Researcher: The target is a 4Fe-4S ferredoxin from the TACK group of archaea. Its sequence is: MKLLQTWAKAPFLKDADVLIVSECLKHIYPEVATEFSEGRAVLTVCPEAEQNAIVYGKLASMIRSSPPKTITVLTVECSPHCYLLHAAVNEAIYIADSSIPVSHFVCLNGEIIEVSNDAIRLARYLHLVQKALDNDPWLREKLGELSLEQQAEIRRQQCV

The starting design is a 63-residue helical minibinder: PTPRQLLIRAAFEVRGLVDQGASPRAIQRGIDDLEDTLARIDPKDTYVNWARSVIERGRRAIQ

Co-folded model of the target and the binder:
């Protein structure tokens, strides 16, 4: 069921283990979406198509009204739209002054990776990210392996 | 339930026990159950690395 089409007090959300899943993950990794859906109330979000303020408000209303027992967020890695969904859930917890446990997962190249709330927070502080890049050769190497945009830029700079 | 669903449930159980500050014995039982489900999964499966990280997190919590 789509988040923005779901009543914030819907009975199936009360004391439920809620899965918030991106539309793109359901399309790209449908088996992962099905596996994570077991035993959970599933809410789908399209982070690029939906206005973030409306998504934040709806999440905060649900968190305060139902409330869920837990929240799990599942998206595709390397999409900036999916990062915004992870951030929106954390912000809604903050706005609602909630202690509901939130878990964050990304799917990257067919692998499930759990990310901490602090990883989500860190990504909003580019100066700290910059310091991490300056001090960690492994991180720079991994970025070079993952970022097709960076790879393309380097090839253009080396073109003869 | 599929072997993958059993793995996922066992991994979330360990995470829950650690987060709640459960006894070392309860966490160790959770780890043992998770290792049993992991043993039935293809070593290159989508969930293997995550399950291993949950085991490590549980082990750190009891050490």
């Amino acid at each position: 069921m789509k988040l923005l089409q779901t009543w914030a007090k819907a009975p199936f959300l009360k004391d439920a283990d809620v899965l918030i899943v991106s539309e793109c993950l359901k399309h790209i990794y449908p088996e992962v979406a099905t596996e994570f859906s077991e035993g959970r109330a599933v809410l789908t979000v399209c982070p690029e198509a939906e206005q973030n303020a409306i998504v934040y408000g709806k999440l905060a209303s649900m968190i305060r009204s139902s409330p869920p027992k837990t929240i799990t967020v599942l998206t595709v890695e390397c999409s900036p739209h999916c990062y915004l969904l992870h951030a929106a859930v954390n912000e809604a917890i903050y706005i609602a002054d909630s202690s509901i446990p939130v878990s964050h997962f990304v799917c990257l190249n067919g692998e499930i990776i759990e990310v901490s709330n602090d990883a989500i927070r860190l990504a909003r502080y580019l100066h700290l990210v910059q310091k991490a890049l300056d001090n960690d050769p492994w991180l720079r190497e991994k970025l070079g392996e993952l970022s097709l945009e960076q790879q393309a830029e380097i090839r253009r700079q080396q073109c003869v | 339930p599929t072997p993958r669903q059993l793995l996922i449930r066992a991994a979330f159980e360990v995470r829950g026990l650690v987060d709640q500050g459960a006894s070392p014995r309860a966490i160790q039982r959770g780890i043992d159950d998770l290792e049993d489900t992991l043993a039935r999964i293809d070593p290159k499966d989508t969930y293997v690395n995550w399950a291993r990280s949950v085991i490590e997190r549980g082990r750190r919590a009891i050490q």

What is the site like?

Modeller: It spans the target's helical residues E31, V32, E35 and F36, strand residues T72, S103, F105, E111, I112 and E114, and loop residues E38, R40 and G110. All structures and outcomes here come from comparing computed models, not from measurement.

Researcher: How does the binder's loop substitution T46G compare with the start?

Modeller: T46 has no assignable contacts, since the start has no reliable pose. The variant probably binds better and becomes the baseline, the design we build on. G46 forms a backbone-to-backbone hydrogen bond with the target's I112. Having no side chain, glycine may let the two backbones approach.

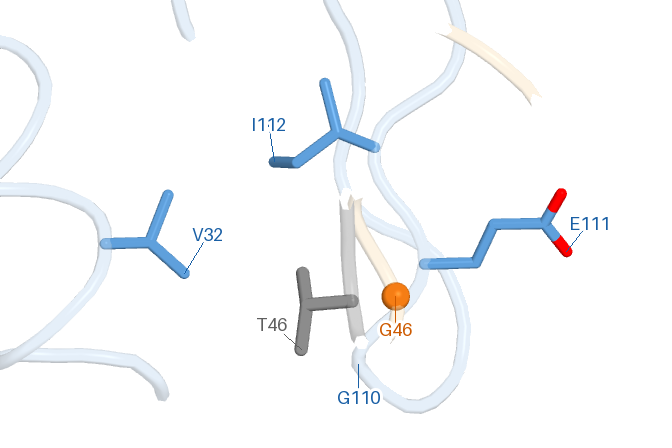
T46G near target V32, G110, E111 and I112, with the old residue gray, the new one orange and the target's residues blue. Only one of the repeated predictions is pictured each time, with dashes for its possible hydrogen bonds; the text goes by what most predictions agree on, which may be fewer bonds.

Researcher: True or false: R4I, in helix 1, would favor binding.

Modeller: R4 lies against the target's E35 and forms a salt bridge with it. False; predicted binding is far weaker, with no dependable pose. Isoleucine cannot pair with a carboxylate, which likely explains the loss.

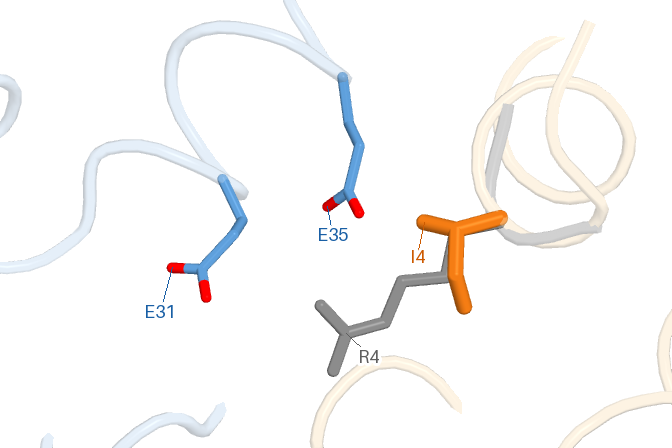
R4I overlaid on the earlier pose, beside target E31 and E35.

Researcher: Is Q5A, also in helix 1, worth synthesizing for tighter binding?

Modeller: Q5 rests against the target's E35 and E38. Yes, predicted binding improves, and Q5A joins the baseline. A5 retains only the E38 contact, while the binder's F12 loses touch with target F36. A small residue may fit more easily, but the contacts alone don't explain the gain.

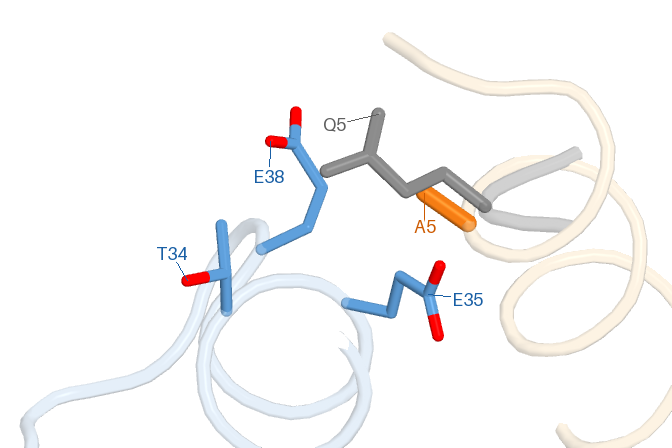
Q5A beside target T34, E35 and E38.

Researcher: Does R4Q/I8V/R9Q/F12W make the binder less effective?

Modeller: Along helix 1, R4 and R9 pair with target E35 and E38, respectively. I8 touches target E35 and F36, and F12 touches target R40 and F105. Yes, it is predicted to be far less effective and cannot be placed reliably. Lost charges and reshaped hydrophobic side chains could both contribute.

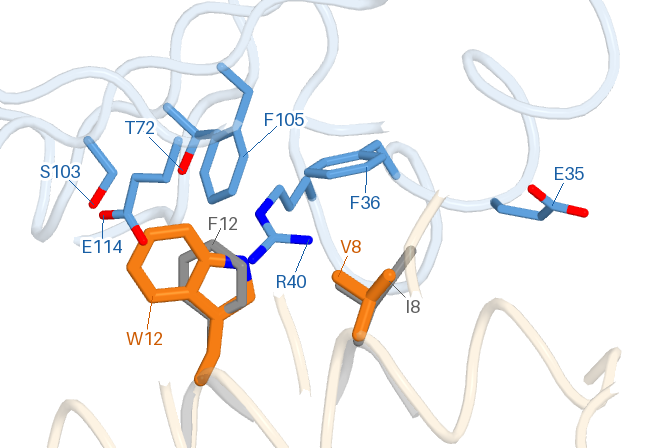
F12W and I8V overlaid on the earlier pose, near target E35, F36, R40 and F105.

Researcher: What consequence does Y47L, in helix 3, have?

Modeller: Y47 hydrogen-bonds to the target's E35 and nestles against its F36 and I112. Modelled binding weakens, so tyrosine stays. L47 reaches only I112. Elsewhere, binder T2 gains a hydrogen bond to target E35, A5 shifts from target E38 to E35, and F12 regains target F36. These apparently cannot replace tyrosine's ring and hydroxyl.

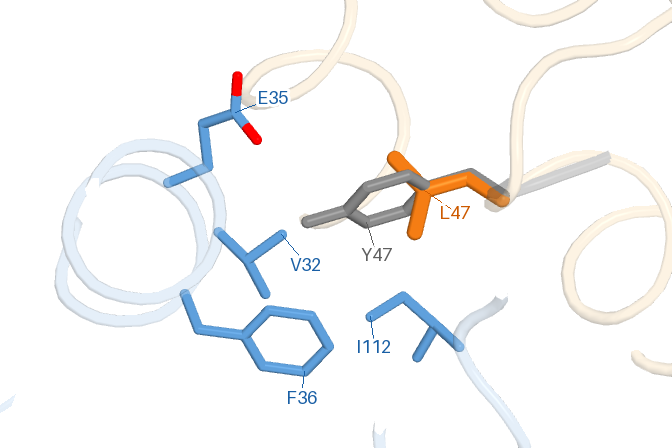
Y47L among target V32, E35, F36 and I112.

Researcher: How does R15Q/P43E compare with the baseline?

Modeller: R15, in helix 1, has a hydrogen bond to target S103 and a salt bridge to target E114. Loop residue P43 makes no lasting contact. The variant probably binds far worse, and its placement is uncertain. Losing the salt bridge is a plausible cause, though replacing proline could also disturb the loop.

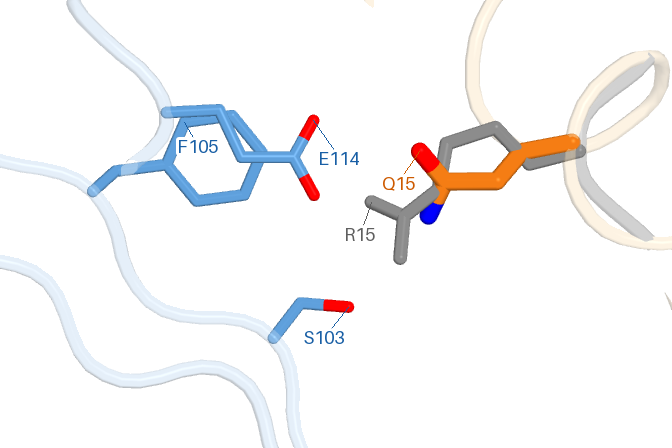
R15Q overlaid on the earlier pose, near target S103, F105 and E114.

Researcher: True or false: R9A/N49Q would favor binding.

Modeller: R9 pairs with target E38, and N49, in helix 3, hydrogen-bonds to target E111. False; it is expected to disfavor binding strongly, and no clear pose emerges. Alanine removes a charge and glutamine may overshoot the hydrogen bond, but their effects can't be separated.

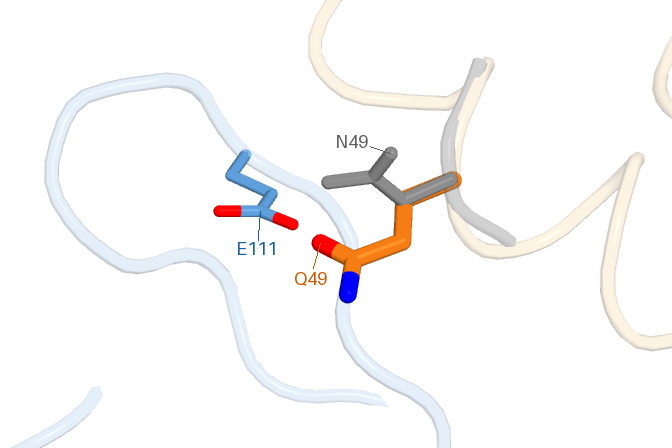
N49Q overlaid on the earlier pose, beside target E111.

Researcher: Is A5S/I8L/R15I/Y47L worth making?

Modeller: On the target, A5 meets E38, I8 meets E35 and F36, R15 meets S103 and E114, and Y47 meets E35, F36 and I112. No, it probably binds far worse, without a trustworthy pose. Y47L is already unfavorable alone, and losing the charge at position 15 may compound that.

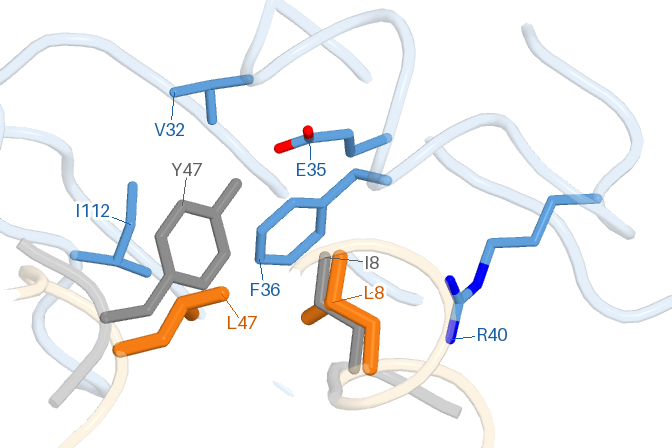
Y47L and I8L near target E35, F36, R40 and I112.

Researcher: Does I41V/K44Q/G46T/N49E render the binder less effective?

Modeller: Loop residues I41 and K44 have no stable partners, while G46 and N49 hydrogen-bond to target I112 and E111. Yes, predicted binding falls sharply, and the pose is unresolved. The variant undoes the helpful glycine substitution and puts an acid where E111 may repel it.

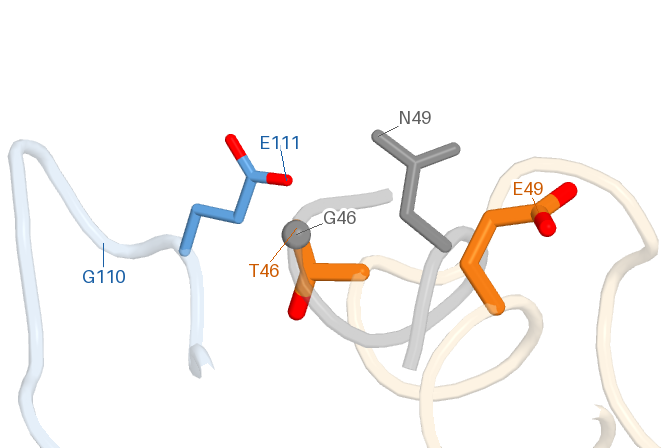
G46T and N49E beside target G110 and E111.

Researcher: What does R15K/G30A do to binding?

Modeller: R15 engages target S103 and E114, while G30, in helix 2, has no regular contact. Predicted binding strengthens, and both substitutions enter the baseline. K15 preserves the hydrogen bond and salt bridge. The binder's F12 now also touches target S103, and its W50 touches target I112. Lysine may permit a closer fit, or alanine may steady its helix.

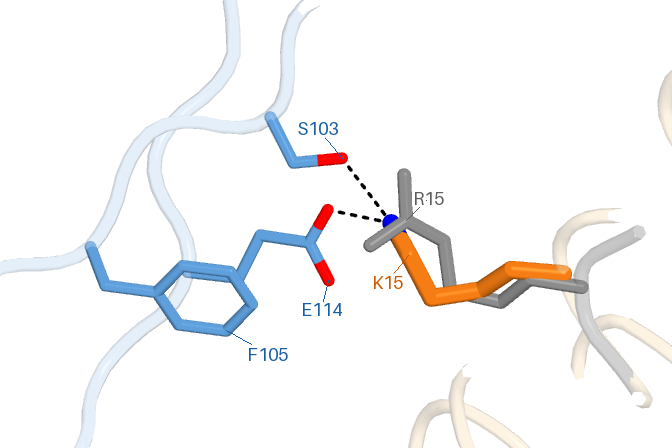
R15K near target S103, F105 and E114.

Researcher: Evaluate R4Y/R9Q/G46R/Y47W against that baseline.

Modeller: R4 pairs with target E35, and R9 now only grazes target E38. G46 bonds to the backbone of target I112, and Y47 contacts target E35, F36 and I112. The variant probably underperforms by a wide margin, with no convincing pose. Added bulk at 46 and 47 may obstruct the approach, while position 4 loses its charge.

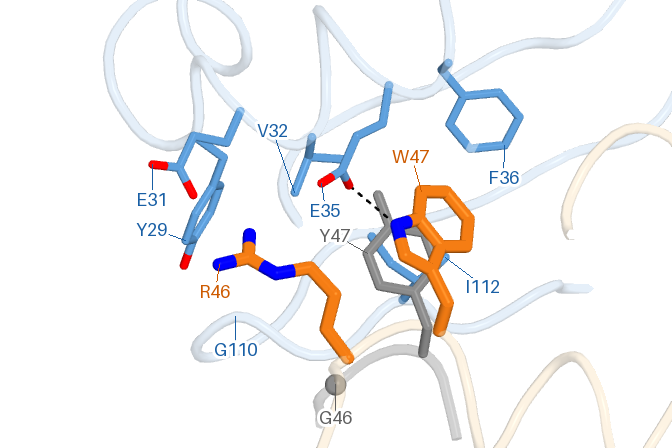
Y47W and G46R near target V32, E35, F36, G110 and I112.

Researcher: True or false: R4K/Y47F would favor binding.

Modeller: R4 and Y47 both hold target E35, by salt bridge and hydrogen bond, respectively. False; predicted binding is weaker. K4 still touches E35 but pairs with target E31, and F47 lies against target V32, F36 and I112 without a hydrogen bond. Binder T2 and the A5 backbone gain hydrogen bonds to E35, apparently too little to replace the original partners.

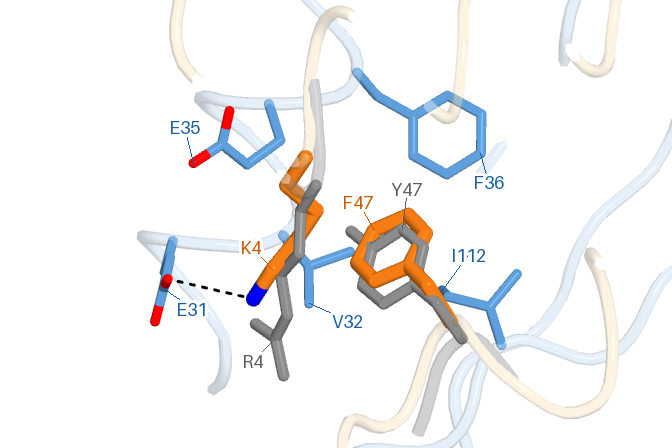
Y47F and R4K among target E31, V32, E35, F36 and I112.

Researcher: Would P1M/Q20A/D36R/D42P be worth synthesizing?

Modeller: P1 just brushes target E38. The binder's Q20 in helix 1, D36 in helix 2 and D42 in a loop make no sustained contact. Yes, it likely binds better, and all four carry forward. M1 settles against E38, while the others still lack steady partners. That contact may help, as may a more positive binder facing an acidic site, but no substitution is isolated.

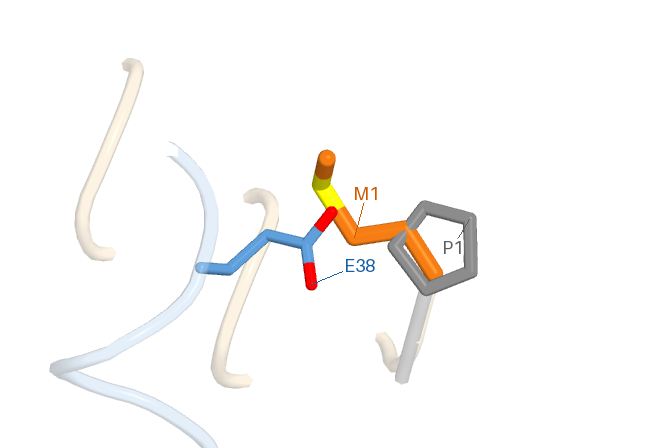
P1M beside target E38.

Researcher: Does I8M/R57W make the binder less effective?

Modeller: I8 sits against target E35 and F36, and R57, in helix 3, forms a salt bridge with target E114. Yes, far less effective in the prediction. M8 keeps the same neighbors, but W57 has no stable contact. Binder F12 also loses target R40, and K15 its hydrogen bond to target S103. The missing salt bridge may matter, though methionine could also shift helix 1.

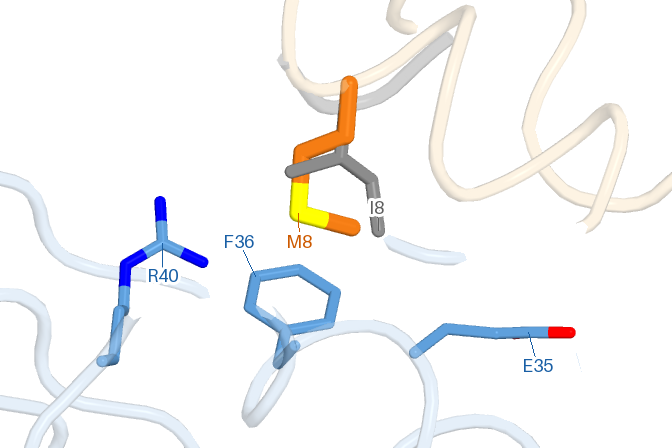
I8M near target E35, F36 and R40.

Researcher: What follows from G46T/Y47L/N49E/R57K?

Modeller: The original residues make polar contacts with target I112, E35, E111 and E114, in that order. Modelled binding becomes much weaker, with no settled pose. Threonine at 46 and leucine at 47 each fare worse in single comparisons, so this says little about N49E or R57K.

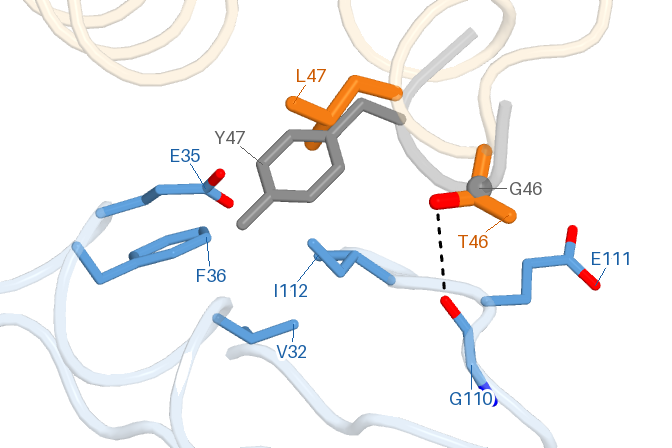
G46T and Y47L near target E35, F36, E111 and I112.

Researcher: How does I8W alone compare with the baseline?

Modeller: I8 fits against target E35 and F36. The variant probably binds far worse. W8 keeps F36 but trades E35 for target R40, while binder Y47 now leans on E35. The large indole seems a poor fit for a space that suits isoleucine.

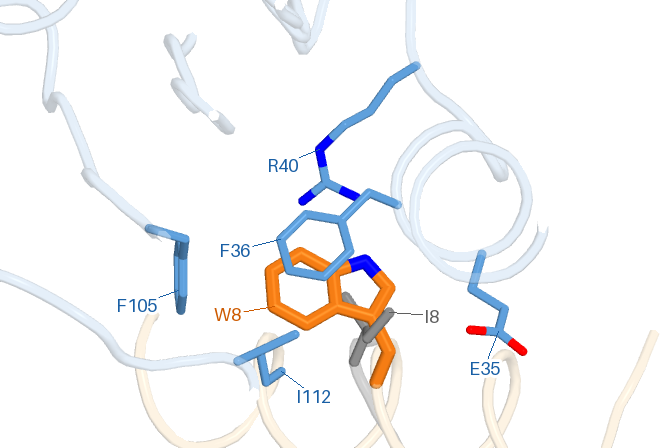
I8W among target E35, F36, R40, F105 and I112.

Researcher: True or false: M1E/A5V/K15Y/R57K would favor binding.

Modeller: M1 and A5 touch target E38, while K15 and R57 pair with target E114. False; expected binding drops steeply, and the binder has no reliable placement. An acid near E38, extra bulk at 5 and weaker pairing with E114 are all possible causes.

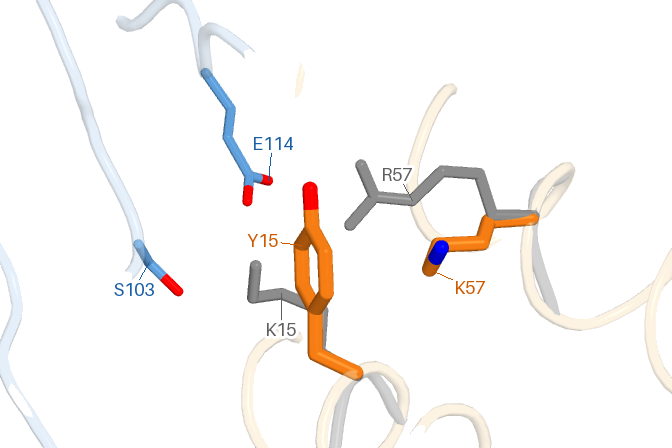
K15Y and R57K overlaid on the earlier pose, near target S103 and E114.

Researcher: Is R4Y/A5S worth making for tighter binding?

Modeller: R4 has its salt bridge to target E35, and A5 touches target E38. No, it probably binds far worse. Y4 still rests on E35, and S5 keeps E38 while adding hydrogen bonds to E35. However, the salt bridge at 4 disappears, as does the one from binder R57 to target E114. The new hydrogen bonds seem unable to replace those charge pairs.

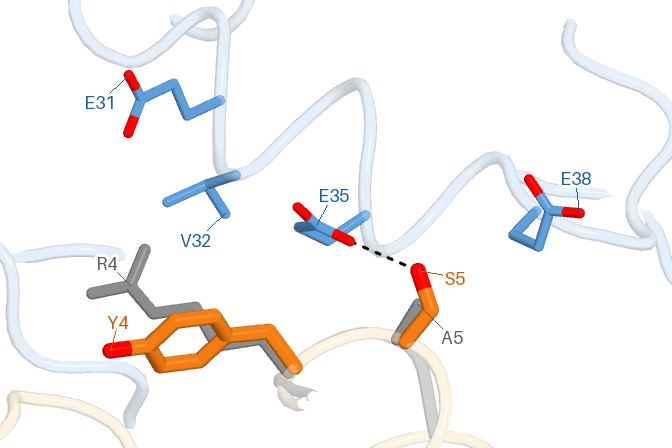
A5S and R4Y near target E31, V32, E35 and E38.

Researcher: Does F12R render the binder less effective?

Modeller: F12 lies across target R40, S103 and F105. Yes, it is predicted to be much less effective. R12 gains a salt bridge with target D17 but leaves S103 and F105 and sits close to the positive R40. Lost aromatic packing and charge repulsion likely outweigh the new pair.

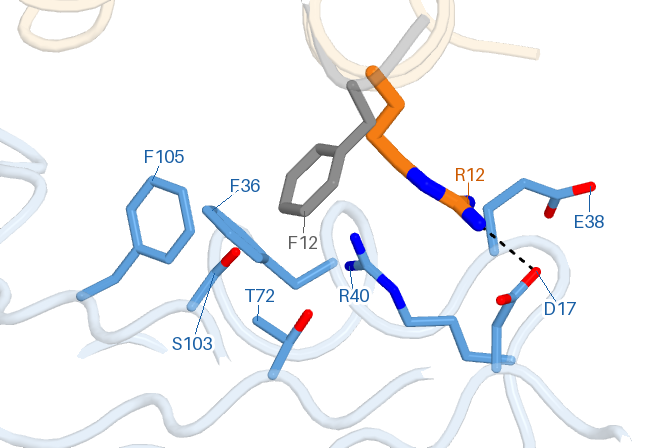
F12R near target D17, R40, S103 and F105.

Researcher: Which design is best overall?

Modeller: The one carrying P1M/Q5A/R15K/Q20A/G30A/D36R/D42P/T46G. It has a confidently modelled interface and is predicted to bind far better than the start. Its sequence is: MTPRALLIRAAFEVKGLVDAGASPRAIQRAIDDLERTLARIPPKDGYVNWARSVIERGRRAIQ

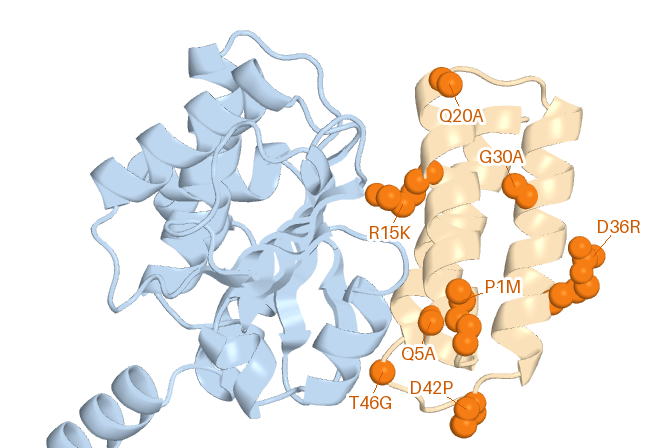
The final complex, with the target pale blue, the binder pale orange and side chains that differ from the start as orange spheres.

Researcher: What does this target want from a binder?

Modeller: The predictions favor a fitted hydrophobic center bordered by partners for the target's glutamates. In the center, they favor isoleucine at 8 against target F36, phenylalanine at 12 against target F105, and tyrosine at 47, whose ring meets target F36 and I112 while it hydrogen-bonds to E35. Binder W50 touches target F105 and I112 and hydrogen-bonds to E114, though no variant tests it.

Around that center, they favor arginine at 4 for target E35, lysine at 15 and arginine at 57 for target E114, asparagine at 49 for target E111, and methionine at 1 against target E38. Except at position 4, that evidence comes from combined substitutions. Small residues suit two positions: alanine at 5, and glycine at 46, where the backbone bonds to target I112.

The predictions argue against removing the salt bridges to E35 and E114, placing acids opposite the target's glutamates, putting tryptophan at 8 or threonine at 46, and giving up the ring at 12 or 47, especially for a positive charge beside target R40.